Interviewer: Which surface does this 80-residue minibinder cover? The target is a DUF3368 domain-containing protein from unclassified Anaerolineae, possibly a single domain of it.

Target: MIVVSNAGPLIALGKLGQLGLLLRLYDRILIPREVYHEVVVNGLRLGAPDAHAVDFLVRQGSIQVVDVTLPTPLPDWALPIDAGEVEVIVLGQHRKADWVLIDNAHARRAAHQAGLSPKGTVGVLLAAFRQDYLSVRELELLIETIKGRPELWISERLCNQALAQARREA

Starting binder: SVVKKVMKKFGIDNKEFEKQAELLMKDLQKSYDKNGGLTEKQFYKVYDKHQEELDDNLDVLGVDVTKVSKELMKEFLASN

Backbone model:
Amino acid sequence: MIVVSNAGPLIALGKLGQLGLLLRLYDRILIPREVYHEVVVNGLRLGAPDAHAVDFLVRQGSIQVVDVTLPTPLPDWALPIDAGEVEVIVLGQHRKADWVLIDNAHARRAAHQAGLSPKGTVGVLLAAFRQDYLSVRELELLIETIKGRPELWISERLCNQALAQARREA
Amino acid sequence: SVVKKVMKKFGIDNKEFEKQAELLMKDLQKSYDKNGGLTEKQFYKVYDKHQEELDDNLDVLGVDVTKVSKELMKEFLASN
């Protein structure tokens, strides 16, 4: 499986100490240059530990940074989203990504309109749970950590739905 | 119904998804009747109003949002 990730899921998984789940779930993890700048360059300037973790994976070749050539003119789906999100979707189209990792609602809609399959941070955690990479207890602890960190911008409603679903499947 | 056909195709067994998808179908029918049809652009304009709830449900179920929404559009149009 090939995935292209936006910044949000990388930052969230980095702050949870769970970037390793991406390597277990997916064969190739691609990020556009704009996402590398947002997560690593800006994050290192701010001293963010998640930035160091992502940069380590880039340096090891586990996450590949890709320079993206944007279409001219930009498609209509690009209008409401930022440059990094446009690059994620364009890269996903060019590399025929199985998933694009996106939490932001506007960017998820743009990915959808571009014919790509979006998956959020909580979706990644549930995928890992379904593969037995996380126990139901480990998943519950991670989701409770997300609920306690509003800076991750993952709704409590989505977290509660994920807990309920995981408990039904356990 | 369109929703039940799509739920069967993707193995969806979730009452909250069914409820939200039926609300989407009602709004699609209103748009179809108003415009004398429904283009893909018009479908996604209506879908956007339901996106957060439907996407969250499908993400939690591990089901491909784009494949489900395309099938909902296909089956809706076939029923009209």

Designer: It covers a target helix bearing R108, R109 and H112, the following loop, and helical patches around R130 and from R157 to Q165. Every structure and outcome here is computed, not measured in an assay.

Interviewer: Binder V60 nestles against target L126, Q161, A162 and Q165, its backbone hydrogen-bonding to R130. Would V60D mature affinity?

Designer: No, predicted affinity erodes sharply, and no reliable bound structure emerges. Burying a charge in a partly nonpolar site is probably costly.

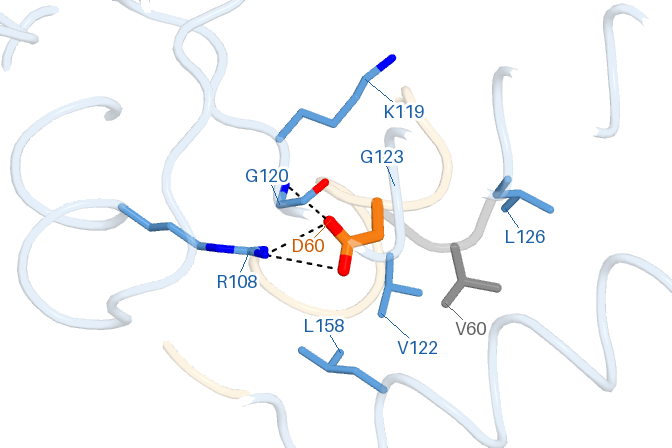
V60D near target L126 and L158, with the old side chain gray, the new one orange and target residues blue. Here and below, any dashes link polar atoms that lie close in one sampled model; the description keeps to bonds found in a majority of the models.

Interviewer: Binder D59 forms a salt bridge with target R108 and a hydrogen bond to the G120 backbone. What would you expect from D59Y?

Designer: Probably weaker binding. Tyrosine lies against R108 and K119 but makes neither polar link, and the binder's salt bridge from D55 to R108 passes to D56. The site seems to prefer an acid.

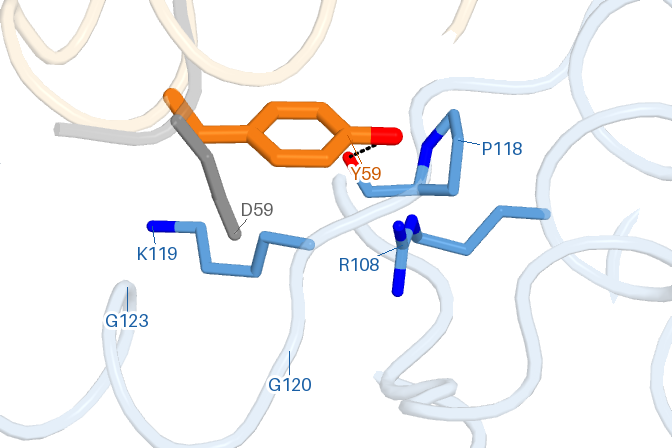
D59Y with target R108, K119 and G120.

Interviewer: Binder D56 pairs with target R157 and contacts L158. Does D56Y favour complex formation?

Designer: It is predicted to disfavour it. Tyrosine keeps the L158 contact, but the salt bridge goes, which likely explains the loss.

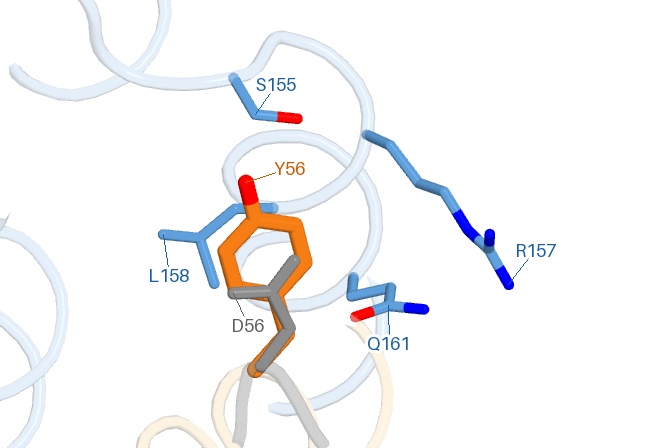
D56Y with target R157 and L158.

Interviewer: Binder L61 rests against target Q165. Could L61F boost binding?

Designer: No, it likely reduces it. Phenylalanine meets the same residue, so the contacts offer no explanation.

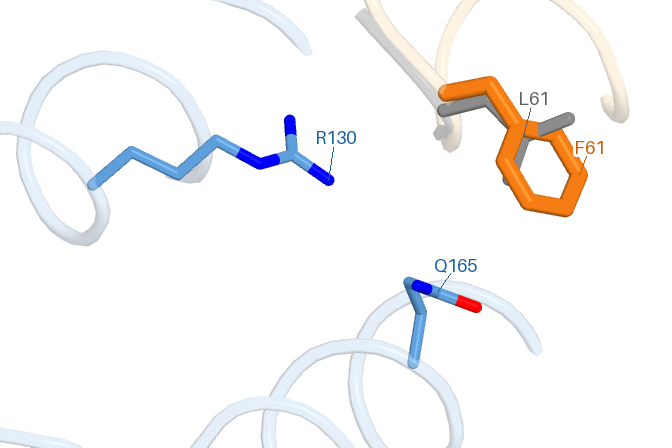
L61F with target R130 and Q165.

Interviewer: Binder Q51 hydrogen-bonds to target R109 and the A105 backbone, E52 pairs with R157, and L61 meets Q165. Is a variant with Q51D, E52Y and L61M an improvement or a regression?

Designer: A large predicted regression, with no dependable placement on the target. Removing the E52 charge may contribute, but the three changes cannot be separated.

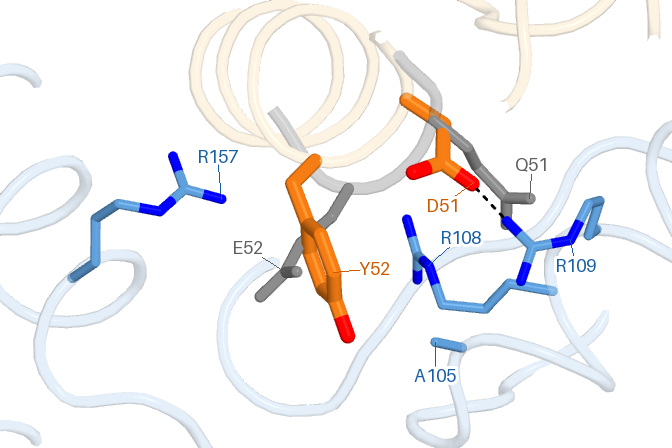
Q51D and E52Y with target A105, R109 and R157.

Interviewer: How would binding shift with L61Q, V65E and T66A? Besides L61 at Q165, binder V65 grazes target R108 and H112, while T66 contacts H112 and G115 and hydrogen-bonds to the L116 backbone.

Designer: It would likely weaken. Q61 hydrogen-bonds to Q165 and E65 leans on H112, but A66 only brushes the target. Losing threonine's hold on the loop is one possible cause.

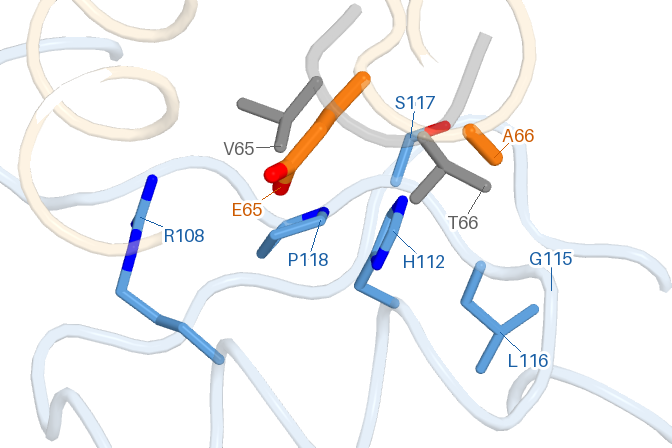
T66A and V65E with target H112, G115 and L116.

Interviewer: Binder K70 has no lasting contact with the target. Would K70R mature affinity?

Designer: No, predicted affinity stays about flat. Arginine merely skims target H112 and G115, apparently too peripheral to matter.

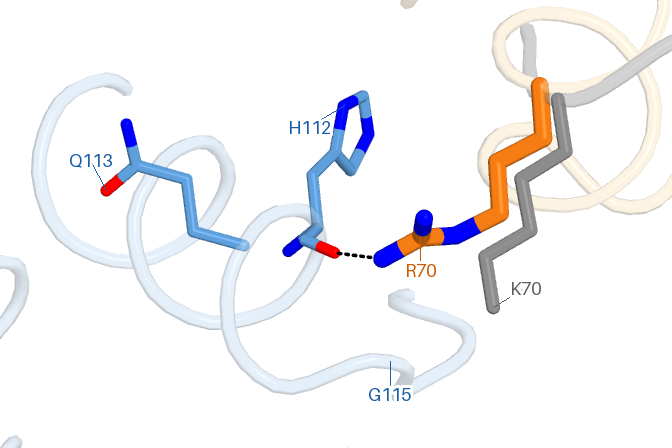
K70R with target H112 and G115.

Interviewer: What would you expect from L61E, at the binder leucine beside target Q165?

Designer: Probably much weaker binding, and no convincing complex forms in the prediction. As at neighbouring position 60, an acid seems a poor substitute for a nonpolar side chain.

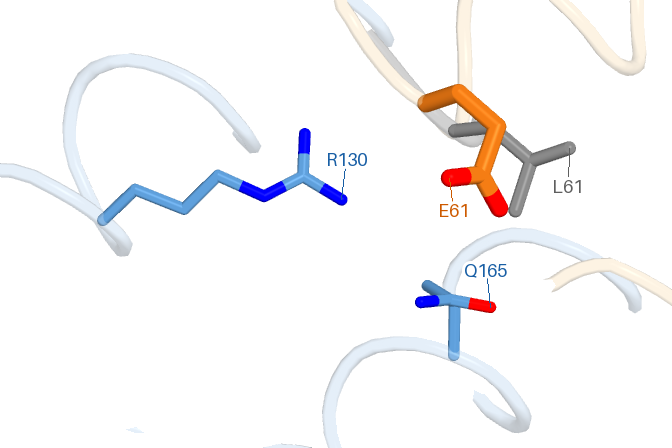
L61E with target R130 and Q165.

Interviewer: Do Q51R, D64T and K70R together favour the complex? Binder Q51 engages target A105 and R109, D64 contacts W99 and hydrogen-bonds to S117, and K70 is free.

Designer: They strongly disfavour it in the prediction, leaving the binding mode uncertain. K70R alone is neutral, so suspicion falls on the others. R51 could be repelled by target R108 and R109, or the D64 contacts may be missed.

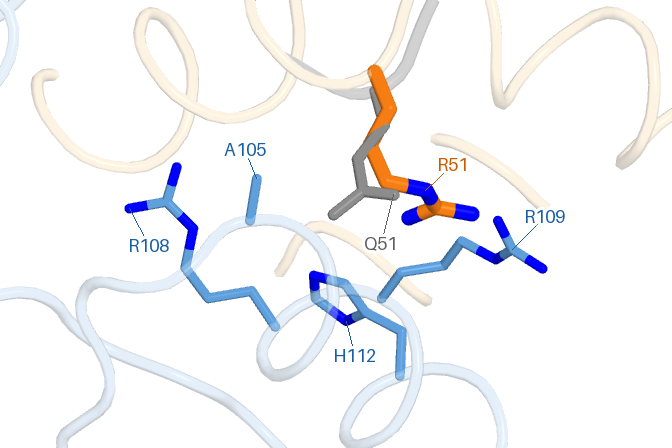
Q51R with target R108 and R109.

Interviewer: Could D48E, T66Y and K70Q boost binding? Binder D48 pairs with target R109, T66 holds H112 and the following loop, and K70 has no steady partner.

Designer: No, binding likely stays level. E48 keeps the salt bridge, and Q70 stays unengaged. Y66 lies against H112, G115 and S117, and its backbone hydrogen bond to S117 may compensate for the one lost to L116.

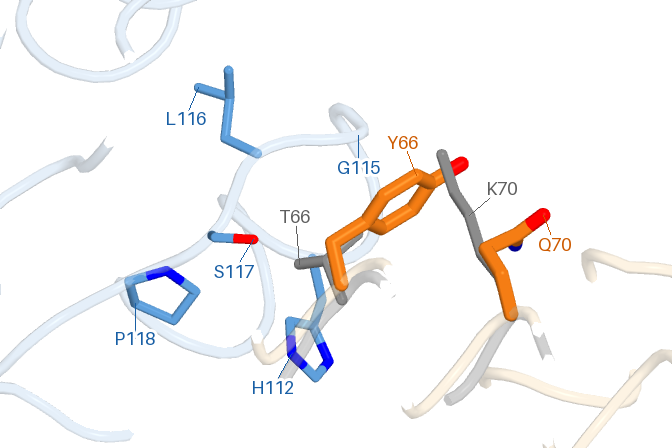
T66Y and K70Q with target H112, G115 and S117.

Interviewer: The reference is still the starting design, with binder D59 linked to target R108 and G120. Is D59E an improvement or a regression?

Designer: A predicted improvement, and it becomes the reference. Glutamate keeps both links, adds a hydrogen bond to the G123 backbone and contacts K119, G123 and L158, although binder V60 loses touch with L126. The extra methylene seems to provide reach while preserving the charge that tyrosine lacks.

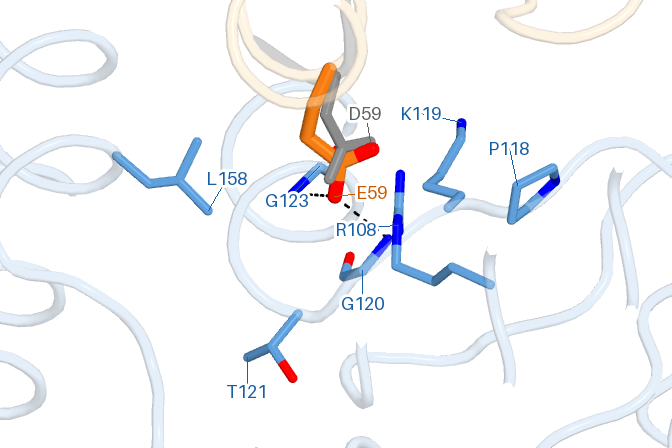
D59E with target R108, G120 and G123.

Interviewer: Binder Q51 now lies against target R109 and hydrogen-bonds to it. How would binding shift with Q51F?

Designer: It would probably strengthen greatly, and this change joins D59E in the reference. The ring contacts R108, R109 and H112, and binder E52 gains a salt bridge with R109. Arginine's aliphatic stem and flat guanidinium can both accommodate a nonpolar partner, which may explain the gain.

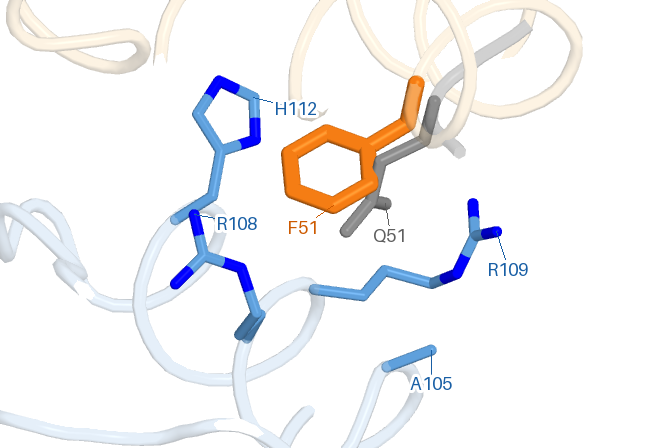
Q51F with target R108, R109 and H112.

Interviewer: Would D33K, F51I and N80Q mature affinity? Binder F51 touches those three target residues, while D33 and N80 have no steady contacts.

Designer: No, predicted affinity erodes badly. I51 keeps R108 and R109 but loses H112, while K33 and Q80 stay unengaged. The binder's E52 salt bridge to R109 disappears, though K41 gains one with target D76. These contacts don't establish which change is responsible.

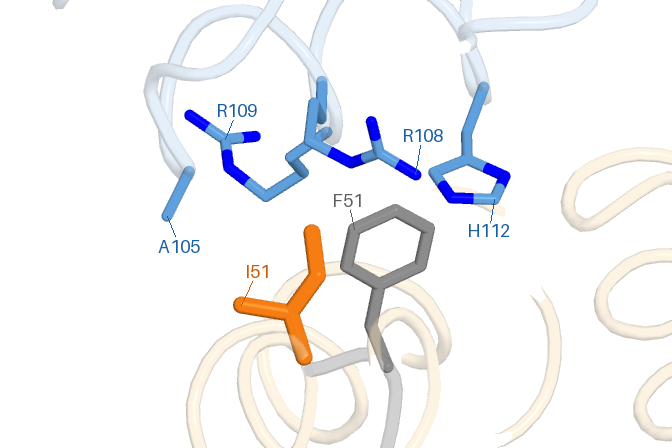
F51I with target R108, R109 and H112.

Interviewer: What would you expect from D48G, F51I and V65S? In the reference, binder D48 pairs with target R109 and hydrogen-bonds to Q113, F51 spans R108, R109 and H112, and V65 touches P118.

Designer: Probably stronger binding, and all three carry forward. G48 hardly reaches R109, and I51 again contacts both arginines. Binder S65 and D55 now hydrogen-bond to H112, and Y44 meets Q113. No single change can take credit, but since this variant also has I51, isoleucine alone is unlikely to explain the previous drop.

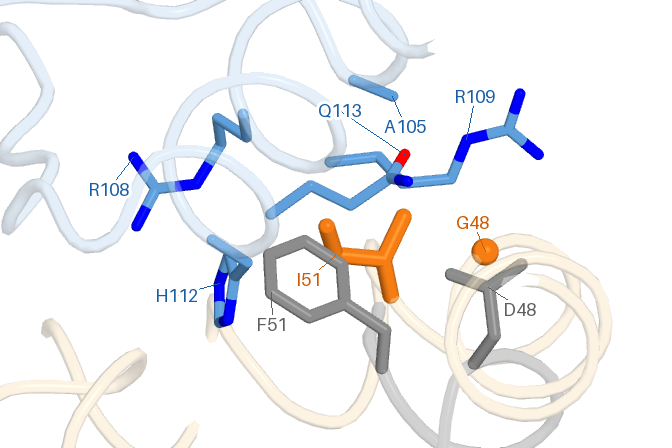
F51I and D48G with target R108, R109 and Q113.

Interviewer: Binder L61 now only grazes target R130 and Q165. Does L61I favour the complex or disfavour it?

Designer: Neither, as predicted binding is about the same. Isoleucine makes the same faint contacts, plausibly because its size and chemistry resemble leucine's. The reference keeps L61.

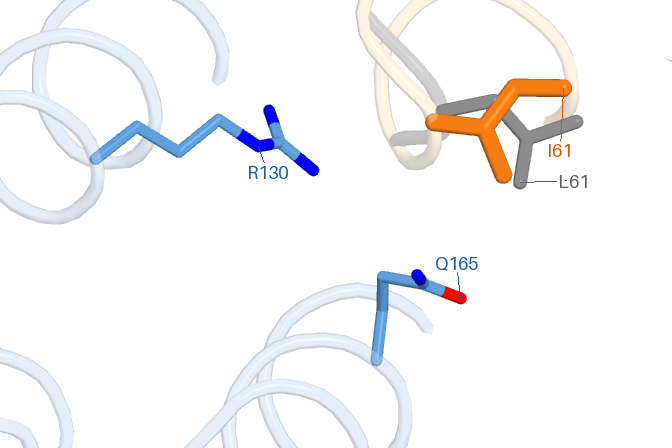
L61I with target R130 and Q165.

Interviewer: Which design is best overall?

Designer: The one carrying D48G, Q51I, D59E and V65S. It has a confidently modelled interface and is predicted to bind far better than the start.

Final binder: SVVKKVMKKFGIDNKEFEKQAELLMKDLQKSYDKNGGLTEKQFYKVYGKHIEELDDNLEVLGVDSTKVSKELMKEFLASN

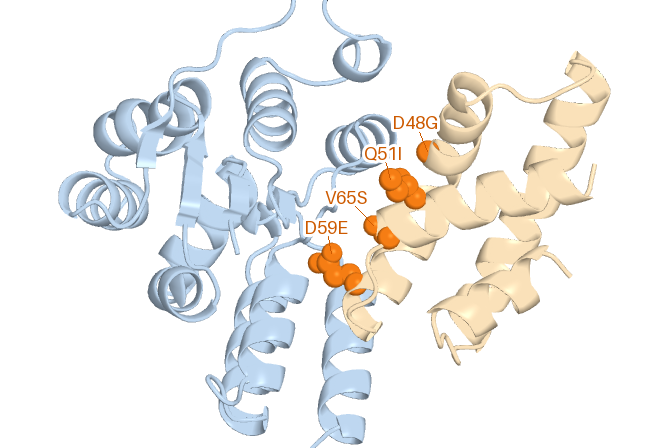
The final complex, with the target pale blue, the binder pale orange and side chains that differ from the start as orange spheres.

Interviewer: What does this target want from a binder?

Designer: The predictions favour acids facing its arginines: binder D56 at R157, and D55 and E59 at R108, with glutamate also reaching the G120 and G123 backbone. They favour a hydrophobic residue at binder 51 against R108 and R109, either phenylalanine or, in the right company, isoleucine. Position 60 suits valine, and 61 leucine or isoleucine.

In the best model, binder Y44, Y47, D55, S65 and S69 surround target H112, while D64 and T66 hold the following loop, though most of these are not tested singly. The acid at 48 appears dispensable in that setting, and 70 is tolerant. Avoid acids at 60 and 61, tyrosine at 56 or 59, and phenylalanine at 61. Charges at 51 also look risky, although that evidence comes only from combined changes.